A binder for this site on bacterial shikimate kinase faces mixed chemistry: acidic and basic side chains lie among hydrophobic patches and glycine-rich loops. Covering such a surface displaces water, which is favorable for its greasy parts but costly for any polar group left without a partner. All structures and outcomes here are model predictions, and none comes from an experiment.

Target sequence: MAETMNIVLVGFMASGKSTVGKALADRLGWQFVDCDELVVGKAGRSIPEIFAGDGEEVFRDLETAVLDELQGRQGTVIATGGGIVTREANWELMRRLGPVVFLRTAPEILRQRLLAASGRPLADGMDWEAILLRYRQRLPAYERADVTVDIEDEPPAMIVERICTLLAGEVDRERDD

Starting minibinder, 74 residues: SADEEAAEIFLRLMEGDPEAMKEAEKLEDDPAEALLDKLFAYMDSLSAAGPQRRRARRILRQLRRMFRRRFRRR

The predicted pose of the binder on its target:
Amino acid sequence: MAETMNIVLVGFMASGKSTVGKALADRLGWQFVDCDELVVGKAGRSIPEIFAGDGEEVFRDLETAVLDELQGRQGTVIATGGGIVTREANWELMRRLGPVVFLRTAPEILRQRLLAASGRPLADGMDWEAILLRYRQRLPAYERADVTVDIEDEPPAMIVERICTLLAGEVDRERDD
Amino acid sequence: SADEEAAEIFLRLMEGDPEAMKEAEKLEDDPAEALLDKLFAYMDSLSAAGPQRRRARRILRQLRRMFRRRFRRR
């Protein structure tokens, strides 16, 4: 991996962005940052407080501001919120940081992860249908990523190795040409 | 407004206020839908699985079960 780059992780909720991101940073000897934590630090308020008081649009403004403040960083894996991909300005900022990696979670795995901590799978079709609709609506935005990694029911370490393999090819093309 | 009513209850639910779920049950259709939308947007905004996302997911599941009859009519 190029030491002068970062890696940005995008993906829908429950895709493992923070878990995979921490493991990837450890694997590379890089730092890990979480955009949500940076937003909290910048706003001086919790994310529920931001949503309640100022709304989703202000939260998106804070996400963009955090991405802007990250410019110039190196050797960092950056985990992002699921909705960061919906704003065009964020794409330019993310790509300046480094390769953008989409952690693509198959709907069945997404369903299992969202329901595992809360009880039985999926007598509750209405809740799942709303989540799946939102996922489908977001998917074209996520697919703009430089690299897509399909998430299977596997340990984070295996996902990290696939990310590293795919990015080694991507980095070589961008770095030398 | 429906958005303001939803925002108040959303924050109280996330803070663990024991009365907030009872008040959510009394919401009219517009603020109930706004509350569900706010919970989805919040969960979707988070980069990490953690206590707050798990709490929001449990709340969302409870609210959708509670509101089921209202939204099945559509």
């Amino acid at each position: 991996m190029a030491e002068t780059m970062n890696i940005v992780l995008v993906g829908f909720m429950a895709s493992g962005k923070s878990t995979v991101g921490k493991a990837l940073a450890d694997r590379l000897g890089w730092q890990f940052v979480d955009c949500d934590e940076l937003v909290v630090g910048k706003a001086g308020r919790s994310i529920p407080e931001i949503f309640a008081g100022d709304g989703e649009e202000v939260f998106r403004d804070l996400e963009t501001a955090v991405l802007d403040e990250l410019q110039g960083r190196q050797g960092t894996v950056i985990a992002t919120g699921g909705g960061i991909v919906t704003r065009e300005a964020n794409w330019e900022l993310m790509r300046r940081l480094g390769p953008v990696v989409f952690l693509r979670t198959a709907p069945e795995i997404l369903r299992q992860r969202l329901l595992a901590a809360s009880g039985r799978p999926l007598a509750d079709g209405m809740d799942w249908e709303a989540i799946l609709l939102r996922y489908r609506q977001r998917l074209p935005a996520y697919e703009r990523a430089d690299v897509t990694v399909d998430i299977e029911d596997e340990p984070p370490a295996m996902i990290v190795e696939r990310i590293c393999t795919l990015l080694a090819g991507e980095v070589d093309r961008e770095r030398d040409d | 407004s429906a958005d303001e009513e939803a925002a108040e209850i959303f924050l109280r639910l996330m803070e663990g206020d024991p009365e907030a779920m009872k008040e959510a049950e009394k919401l009219e259709d517009d603020p109930a839908e706004a509350l569900l939308d706010k919970l989805f947007a919040y969960m979707d905004s988070l980069s990490a699985a953690g206590p707050q996302r798990r709490r929001a997911r449990r709340i969302l599941r409870q609210l959708r079960r509670m509101f089921r009859r209202r939204f099945r009519r559509r």

Mutations are always in the binder, and each design is built from and compared with the working design, the best so far.

Problem: Does R57M+I59V+L60Y make the starting binder stickier to the target?

Solution: Yes, it is predicted to be far stickier. The start has no reliable placement, but now the binder's fourth helix rests Met57 against target Leu114 and Ile131, while Tyr60 grazes target Ala130 and Ile131. Val59 makes no lasting contact. Methionine plausibly suits this greasy patch better than charged arginine, though its contribution is not isolated. This becomes the working design.

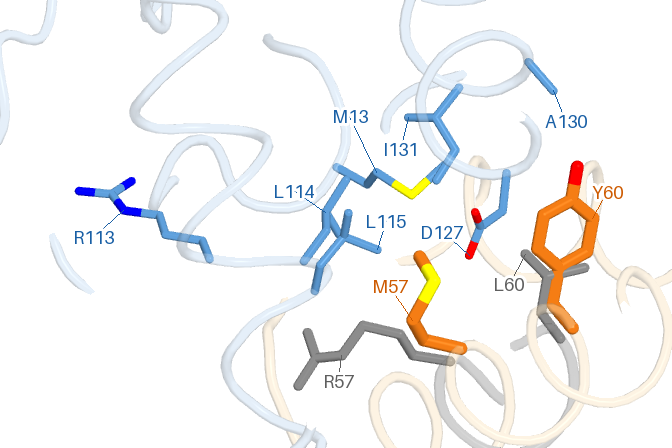
R57M+L60Y near target Leu114, Ala130 and Ile131, with old side chains gray, new ones orange and target residues blue. In every panel, a dashed line is a polar contact in that particular model; the discussion ignores those that don't recur across predictions.

Problem: How does K38F+D44Q look for binding?

Solution: Very poor; predicted binding collapses, and no dependable pose remains. In the third helix, Lys38 loses its hydrogen bond to the backbone of target Phe51, which phenylalanine cannot supply. The original Asp44 forms a salt bridge with target Arg138 and backbone hydrogen bonds with target Gly82 and Gly83; glutamine lacks the charge for that bridge. Either loss could be responsible.

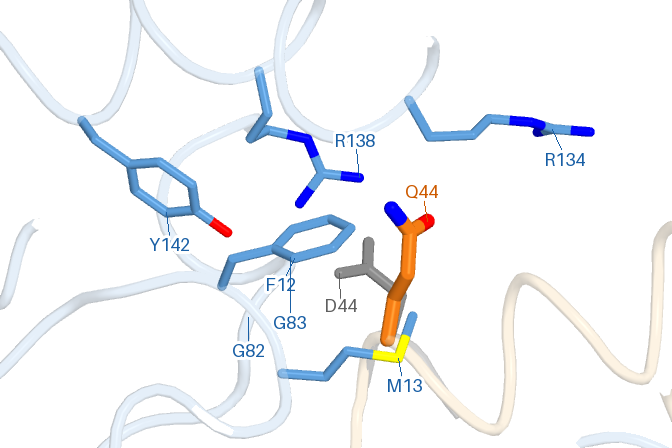
D44Q laid onto the earlier design's pose, near target Gly82, Gly83 and Arg138.

Problem: Following L46P, how does the binder compare with the working design?

Solution: It is predicted to bind far worse. Leu46, in the loop after the third helix, lies against target Ile47, whereas the proline variant cannot be placed with confidence. Proline probably sacrifices that packing and restricts the loop's backbone.

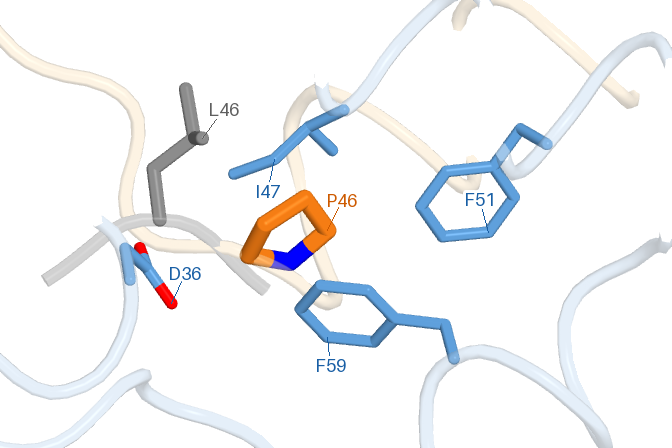
L46P beside target Ile47, Phe51 and Phe59.

Problem: Does the D37G+D44S+R54A variant bind less or more avidly than the working design?

Solution: Far less avidly, by prediction. The salt bridges from Asp37 to target Arg134 and from Asp44 to target Arg138 vanish, as does Arg54's faint contact with target Ala117. The binder sits differently, with Ser44 grazing target Thr4 and Met5. Losing both acids may remove what holds it beside the arginines.

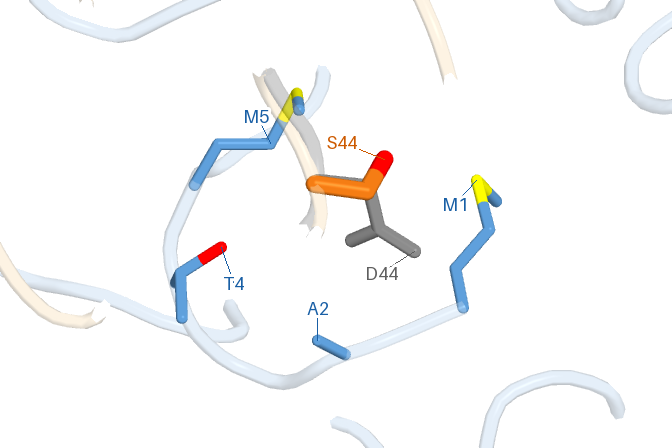
D44S near target Thr4 and Met5, with the old binder laid onto the new pose.

Problem: Does F40L make the binder stickier?

Solution: Yes, it is modelled as stickier. Phe40, in the third helix, presses against target Phe12, Met13, Ile131 and Arg134, while leucine only brushes target Ala130, Ile131 and Arg134. Target Arg134 also switches its salt bridge from binder Asp37 to Asp44. The smaller side chain may make room for that pairing, so more contact is not always better. F40L is carried forward.

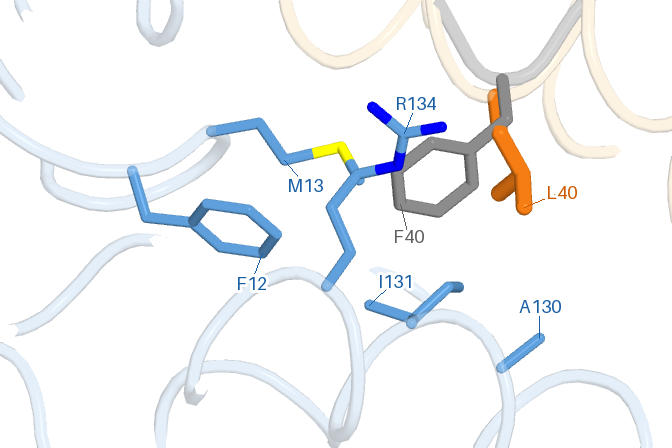
F40L among target Phe12, Met13, Ile131 and Arg134.

Problem: How does L11I+A41P+R58Q look for binding?

Solution: Poor; computed binding deteriorates sharply. Ile11, in the first helix, loses leucine's contact with target Pro48. Pro41 meets target Phe51 and Gln58 meets target Ser118, but binder Phe10 and Lys38 both lose their hold on Phe51. Proline may distort the third helix, although it is not tested alone.

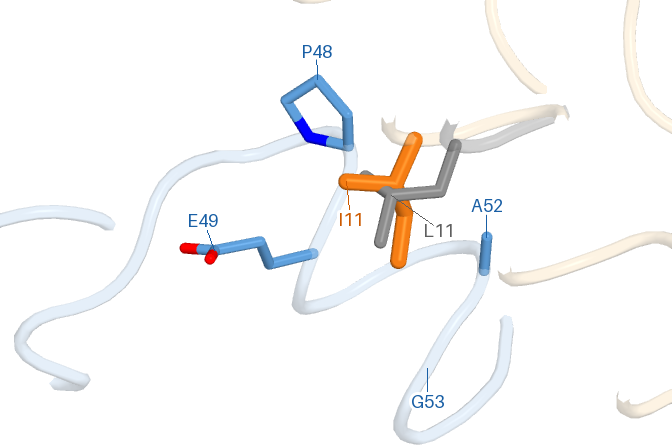
L11I beside target Pro48, Glu49 and Ala52.

Problem: After F10Y+K38Q+A48E, how does binding compare with the working design?

Solution: It is predicted to be far worse, with no convincing pose. The mutations alter Phe10, which lies on target Pro48 and Phe51, and Lys38, which bonds to Phe51's backbone. They also put an acid where Ala48 skims target Asp34 and Asp36. Charge repulsion and a weakened grip around Phe51 are both plausible causes.

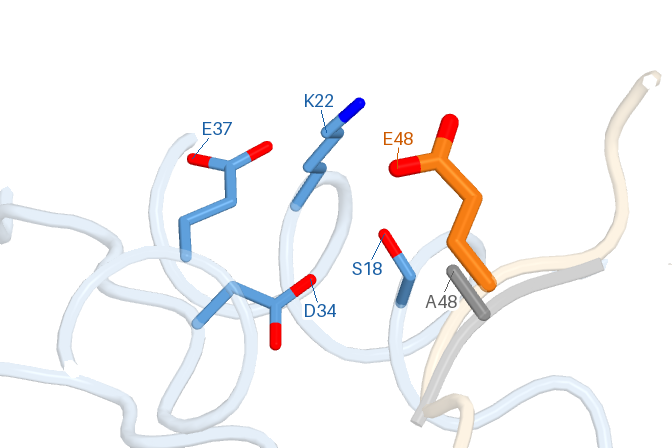
A48E near target Ser18, Lys22, Asp34 and Glu37.

Problem: Does the S45G variant bind less or more avidly?

Solution: Less avidly, in the model. Ser45, at the end of the third helix, nestles against target Phe51 and Phe59. Glycine makes only glancing contacts, including target Phe59, Arg60 and Gly82. In this design, the lost packing or added flexibility apparently goes uncompensated.

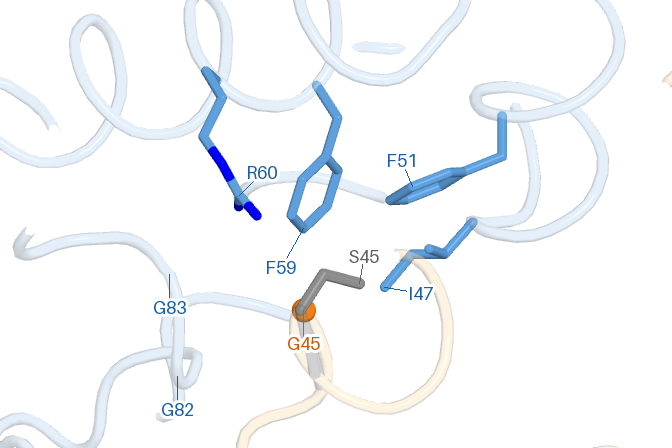
S45G near target Phe51, Phe59, Arg60 and Gly82.

Problem: Is the binder stickier with S47R+R58L?

Solution: No, it is predicted to be far less sticky, and its placement becomes uncertain. Loop residue Ser47 hydrogen-bonds to target Asp34 and Asp36 and fits against target Thr80, whereas Arg58 hardly reaches target Ser118. Arginine at 47 complements the acids in charge but may be too large; the pair leaves this unproven.

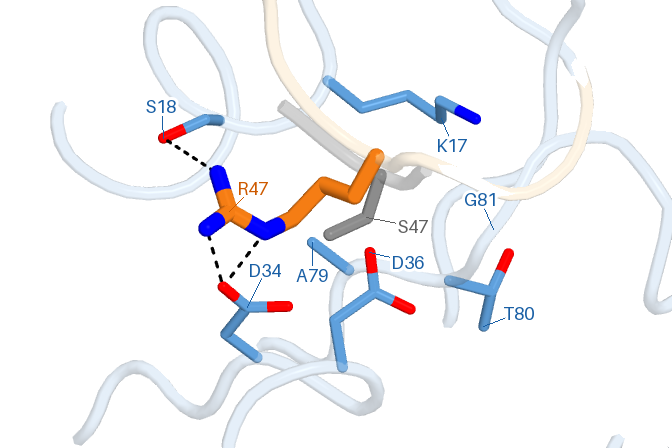
S47R among target Asp34, Asp36 and Thr80.

Problem: What is the binding outlook for F10I+R61Q+R64M?

Solution: Very poor; modelled binding falls steeply, leaving no trustworthy pose. The mutations remove Phe10's ring from target Pro48 and Phe51 and both arginines from beside target Asp127. Arg61 supplies a salt bridge there, plus hydrogen bonds to target Ser118, Gly119 and Arg120. The damage cannot be assigned to one position.

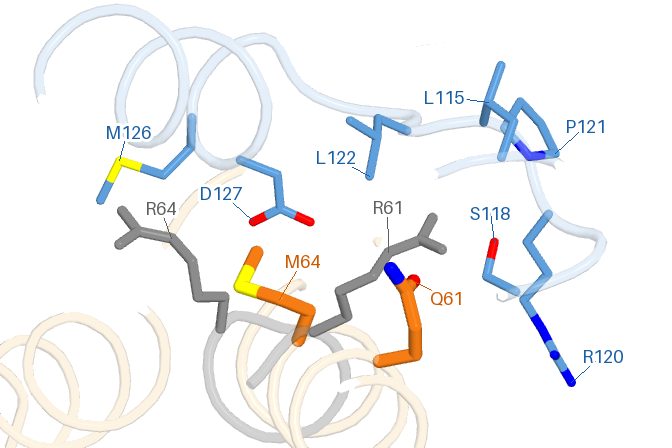
R61Q+R64M near target Ser118, Arg120 and Asp127.

Problem: Following R61M+R65E, how does the binder compare with the working design?

Solution: It is expected to bind comparably. Met61 trades arginine's polar bonds for packing against target Ser118, Arg120, Met126 and Trp128. Glu65 gives up contact with target Leu122 and grazes target Arg120. New packing may offset the losses, so Arg61's salt bridge appears replaceable. Neither mutation is kept.

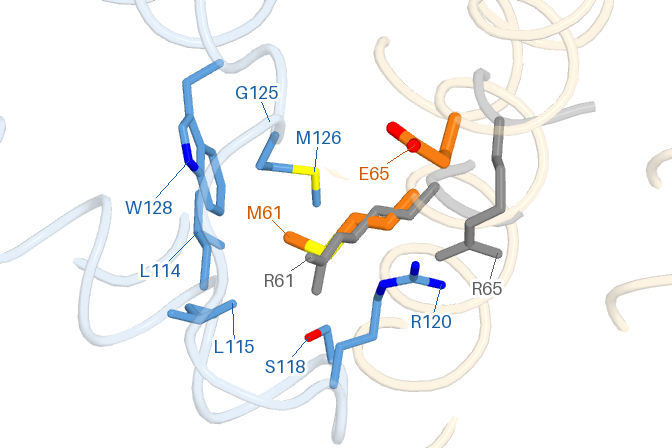
R61M+R65E near target Ser118, Arg120, Met126 and Trp128.

Problem: Does A48S make the binder hold the target less or more avidly?

Solution: About equally avidly, by prediction. Like alanine, serine at this loop position only skims target Ser18, Asp34 and Asp36, and its hydroxyl gains no evident bond. The working design stays as it is.

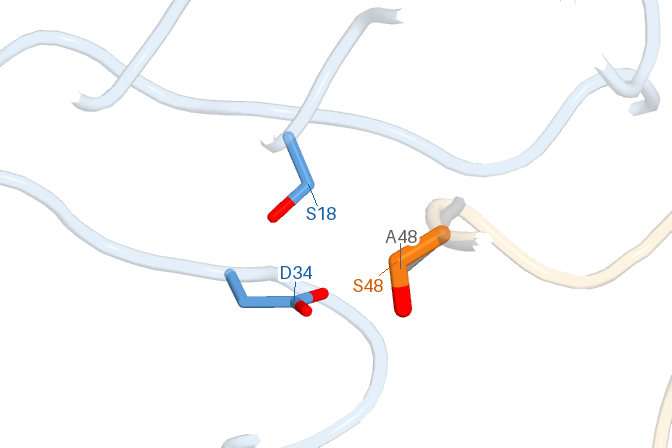
A48S beside target Ser18 and Asp34.

Problem: Does A41E+R64L make the binder stickier?

Solution: No, it is computed to be less sticky. Yet Glu41 gains salt bridges with target Arg60, Arg134 and Arg138, and Leu64 adds packing against target Leu122 and Met126. These gains do not explain the result. Confining Glu41 beside acidic target Glu56 may carry a cost, as may losing Arg64's charge near target Asp127.

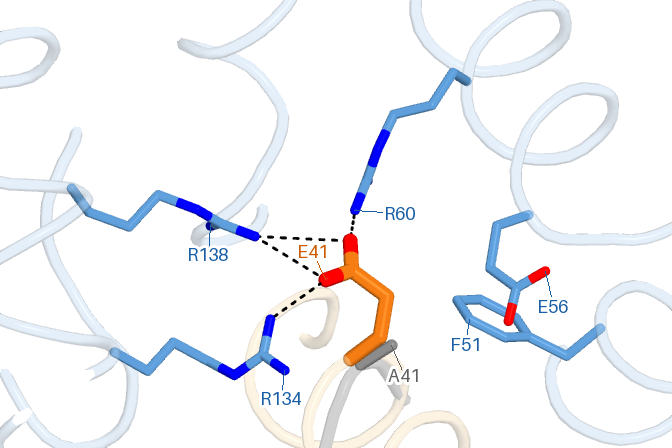
A41E among target Glu56, Arg60, Arg134 and Arg138.

Problem: How does A7Y+R65L+R73Y look for binding?

Solution: Poor; predicted binding is much weaker, without a reliable pose. Ala7 sits against target Ala52, Arg65 leans on target Leu122, and Arg73 has no consistent partner. Tyrosine may be too bulky for the close approach at position 7, but the other mutations could contribute.

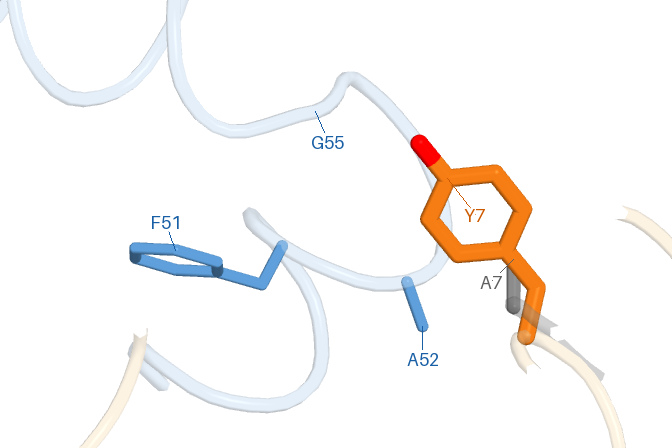
A7Y near target Phe51, Ala52 and Gly55.

Problem: With A48S+R53F, how does the binder compare with the working design?

Solution: It is predicted to bind better. Arg53, in the fourth helix, contacts target Ala14, whereas Phe53 settles against target Met13, Leu114 and Ala117, hydrophobic partners suited to its ring. Ser48 remains peripheral. Because A48S alone makes little difference, R53F probably supplies the gain. Both are carried forward.

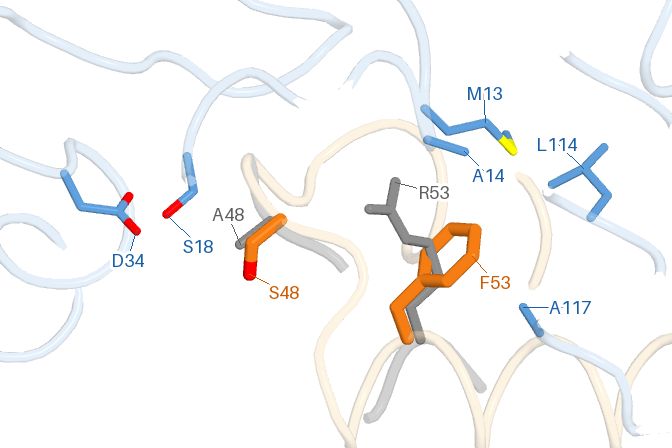
A48S+R53F near target Met13, Ser18, Leu114 and Ala117.

Problem: Does the S45G+A49D variant bind less or more avidly?

Solution: More avidly, in the model. Unlike Ala49, Asp49 reaches target Ala14, Gly16 and Thr19, though lightly, and Gly45 again makes only glancing contacts. Binder Asp44 gains a salt bridge with target Arg60 while nearing acidic target Glu56. Since S45G alone hurts an earlier design, the gain may come from Asp49 or from glycine acting differently in its new surroundings. Both join the working design.

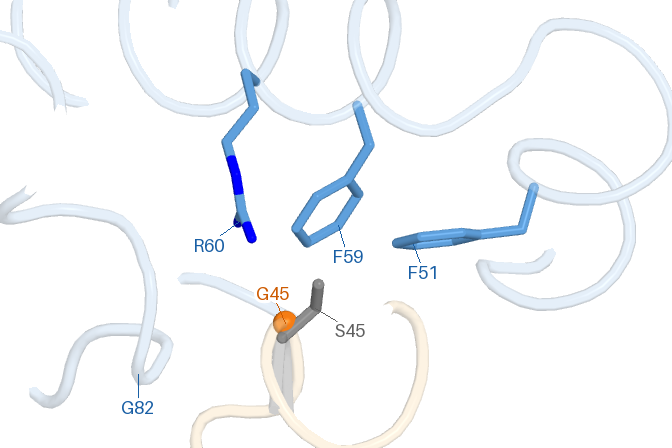
S45G beside target Phe51, Phe59, Arg60 and Gly82.

Problem: Is the binder stickier with R54K?

Solution: No, it is predicted to be about equally sticky. Both side chains are long and positive, and both lie against target Ala117, so arginine's particular head group seems unnecessary. The mutation is not kept.

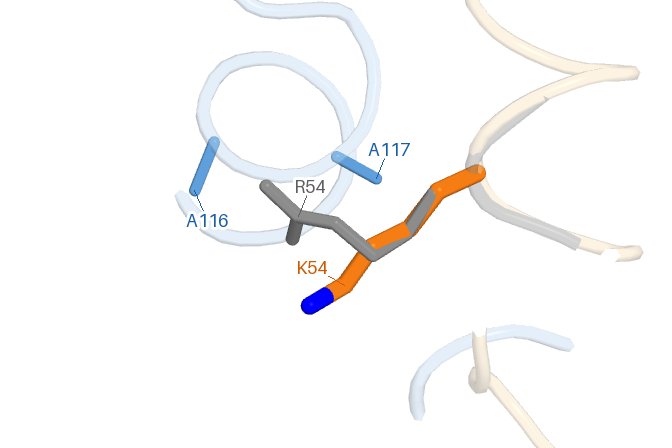
R54K beside target Ala116 and Ala117.

Problem: How does D44Y+R54F+R61Y look for binding?

Solution: Very poor; computed binding drops greatly. Tyr44 lies against target Phe12, Met13 and Arg134 but forfeits aspartate's salt bridges and its backbone bonds to target Gly82 and Gly83. Phe54 still meets target Ala117, and Tyr61 target Ser118 and Met126. The lost polar network is the likeliest cause, though not isolated.

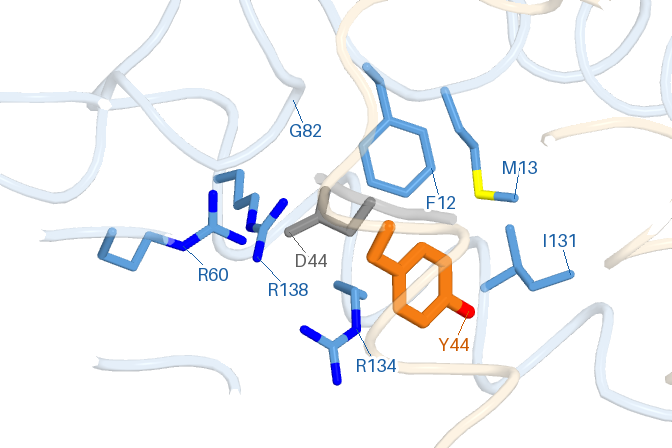
D44Y among target Phe12, Met13, Arg60, Arg134 and Arg138.

The best design overall carries F40L+S45G+A48S+A49D+R53F+R57M+I59V+L60Y. It is predicted to bind far better than the start, with a confidently modelled interface.

Final sequence: SADEEAAEIFLRLMEGDPEAMKEAEKLEDDPAEALLDKLLAYMDGLSSDGPQFRRAMRVYRQLRRMFRRRFRRR

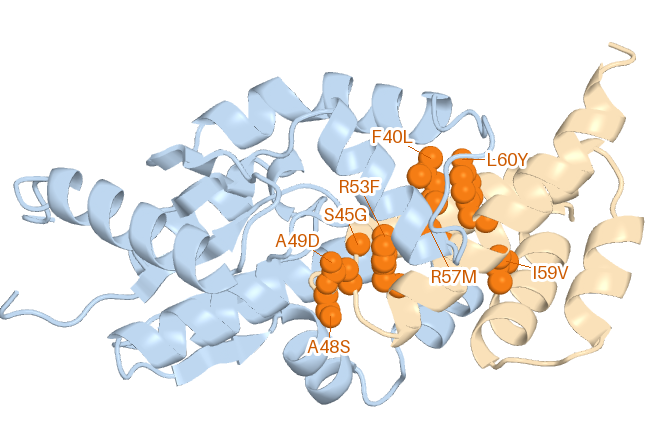
The final complex, with the target pale blue, the binder pale orange and side chains that differ from the start as orange spheres.

The predictions favor a compact polar center. Binder Asp44 pairs with target Arg60, Arg134 and Arg138 and bonds through its backbone to target Gly82 and Gly83, while the small Ser47 hydrogen-bonds to target Asp34 and Asp36. Nearby, leucine is preferred to phenylalanine at 40, and Gly45 is favored in the design that also has Asp49.

They also favor hydrophobic packing on both flanks. On one, binder Ala7, Phe10, Leu11, Met14, Ala41, Tyr42 and Leu46 cover the target stretch from Ile47 to Ala52, with Lys38 adding a hydrogen bond. On the other, binder Met43, Phe53, Met57 and Tyr60 cover the patch around target Met13, Ala117 and Ile131. Binder positions 48, 54, 61 and 65 tolerate some substitutions.

The predictions argue against proline at binder position 46. Less certainly, because these mutations come with others, they also disfavor replacing Asp44 or Lys38, putting proline or glutamate at 41 or glutamate at 48, and adding bulk at 7 or 47.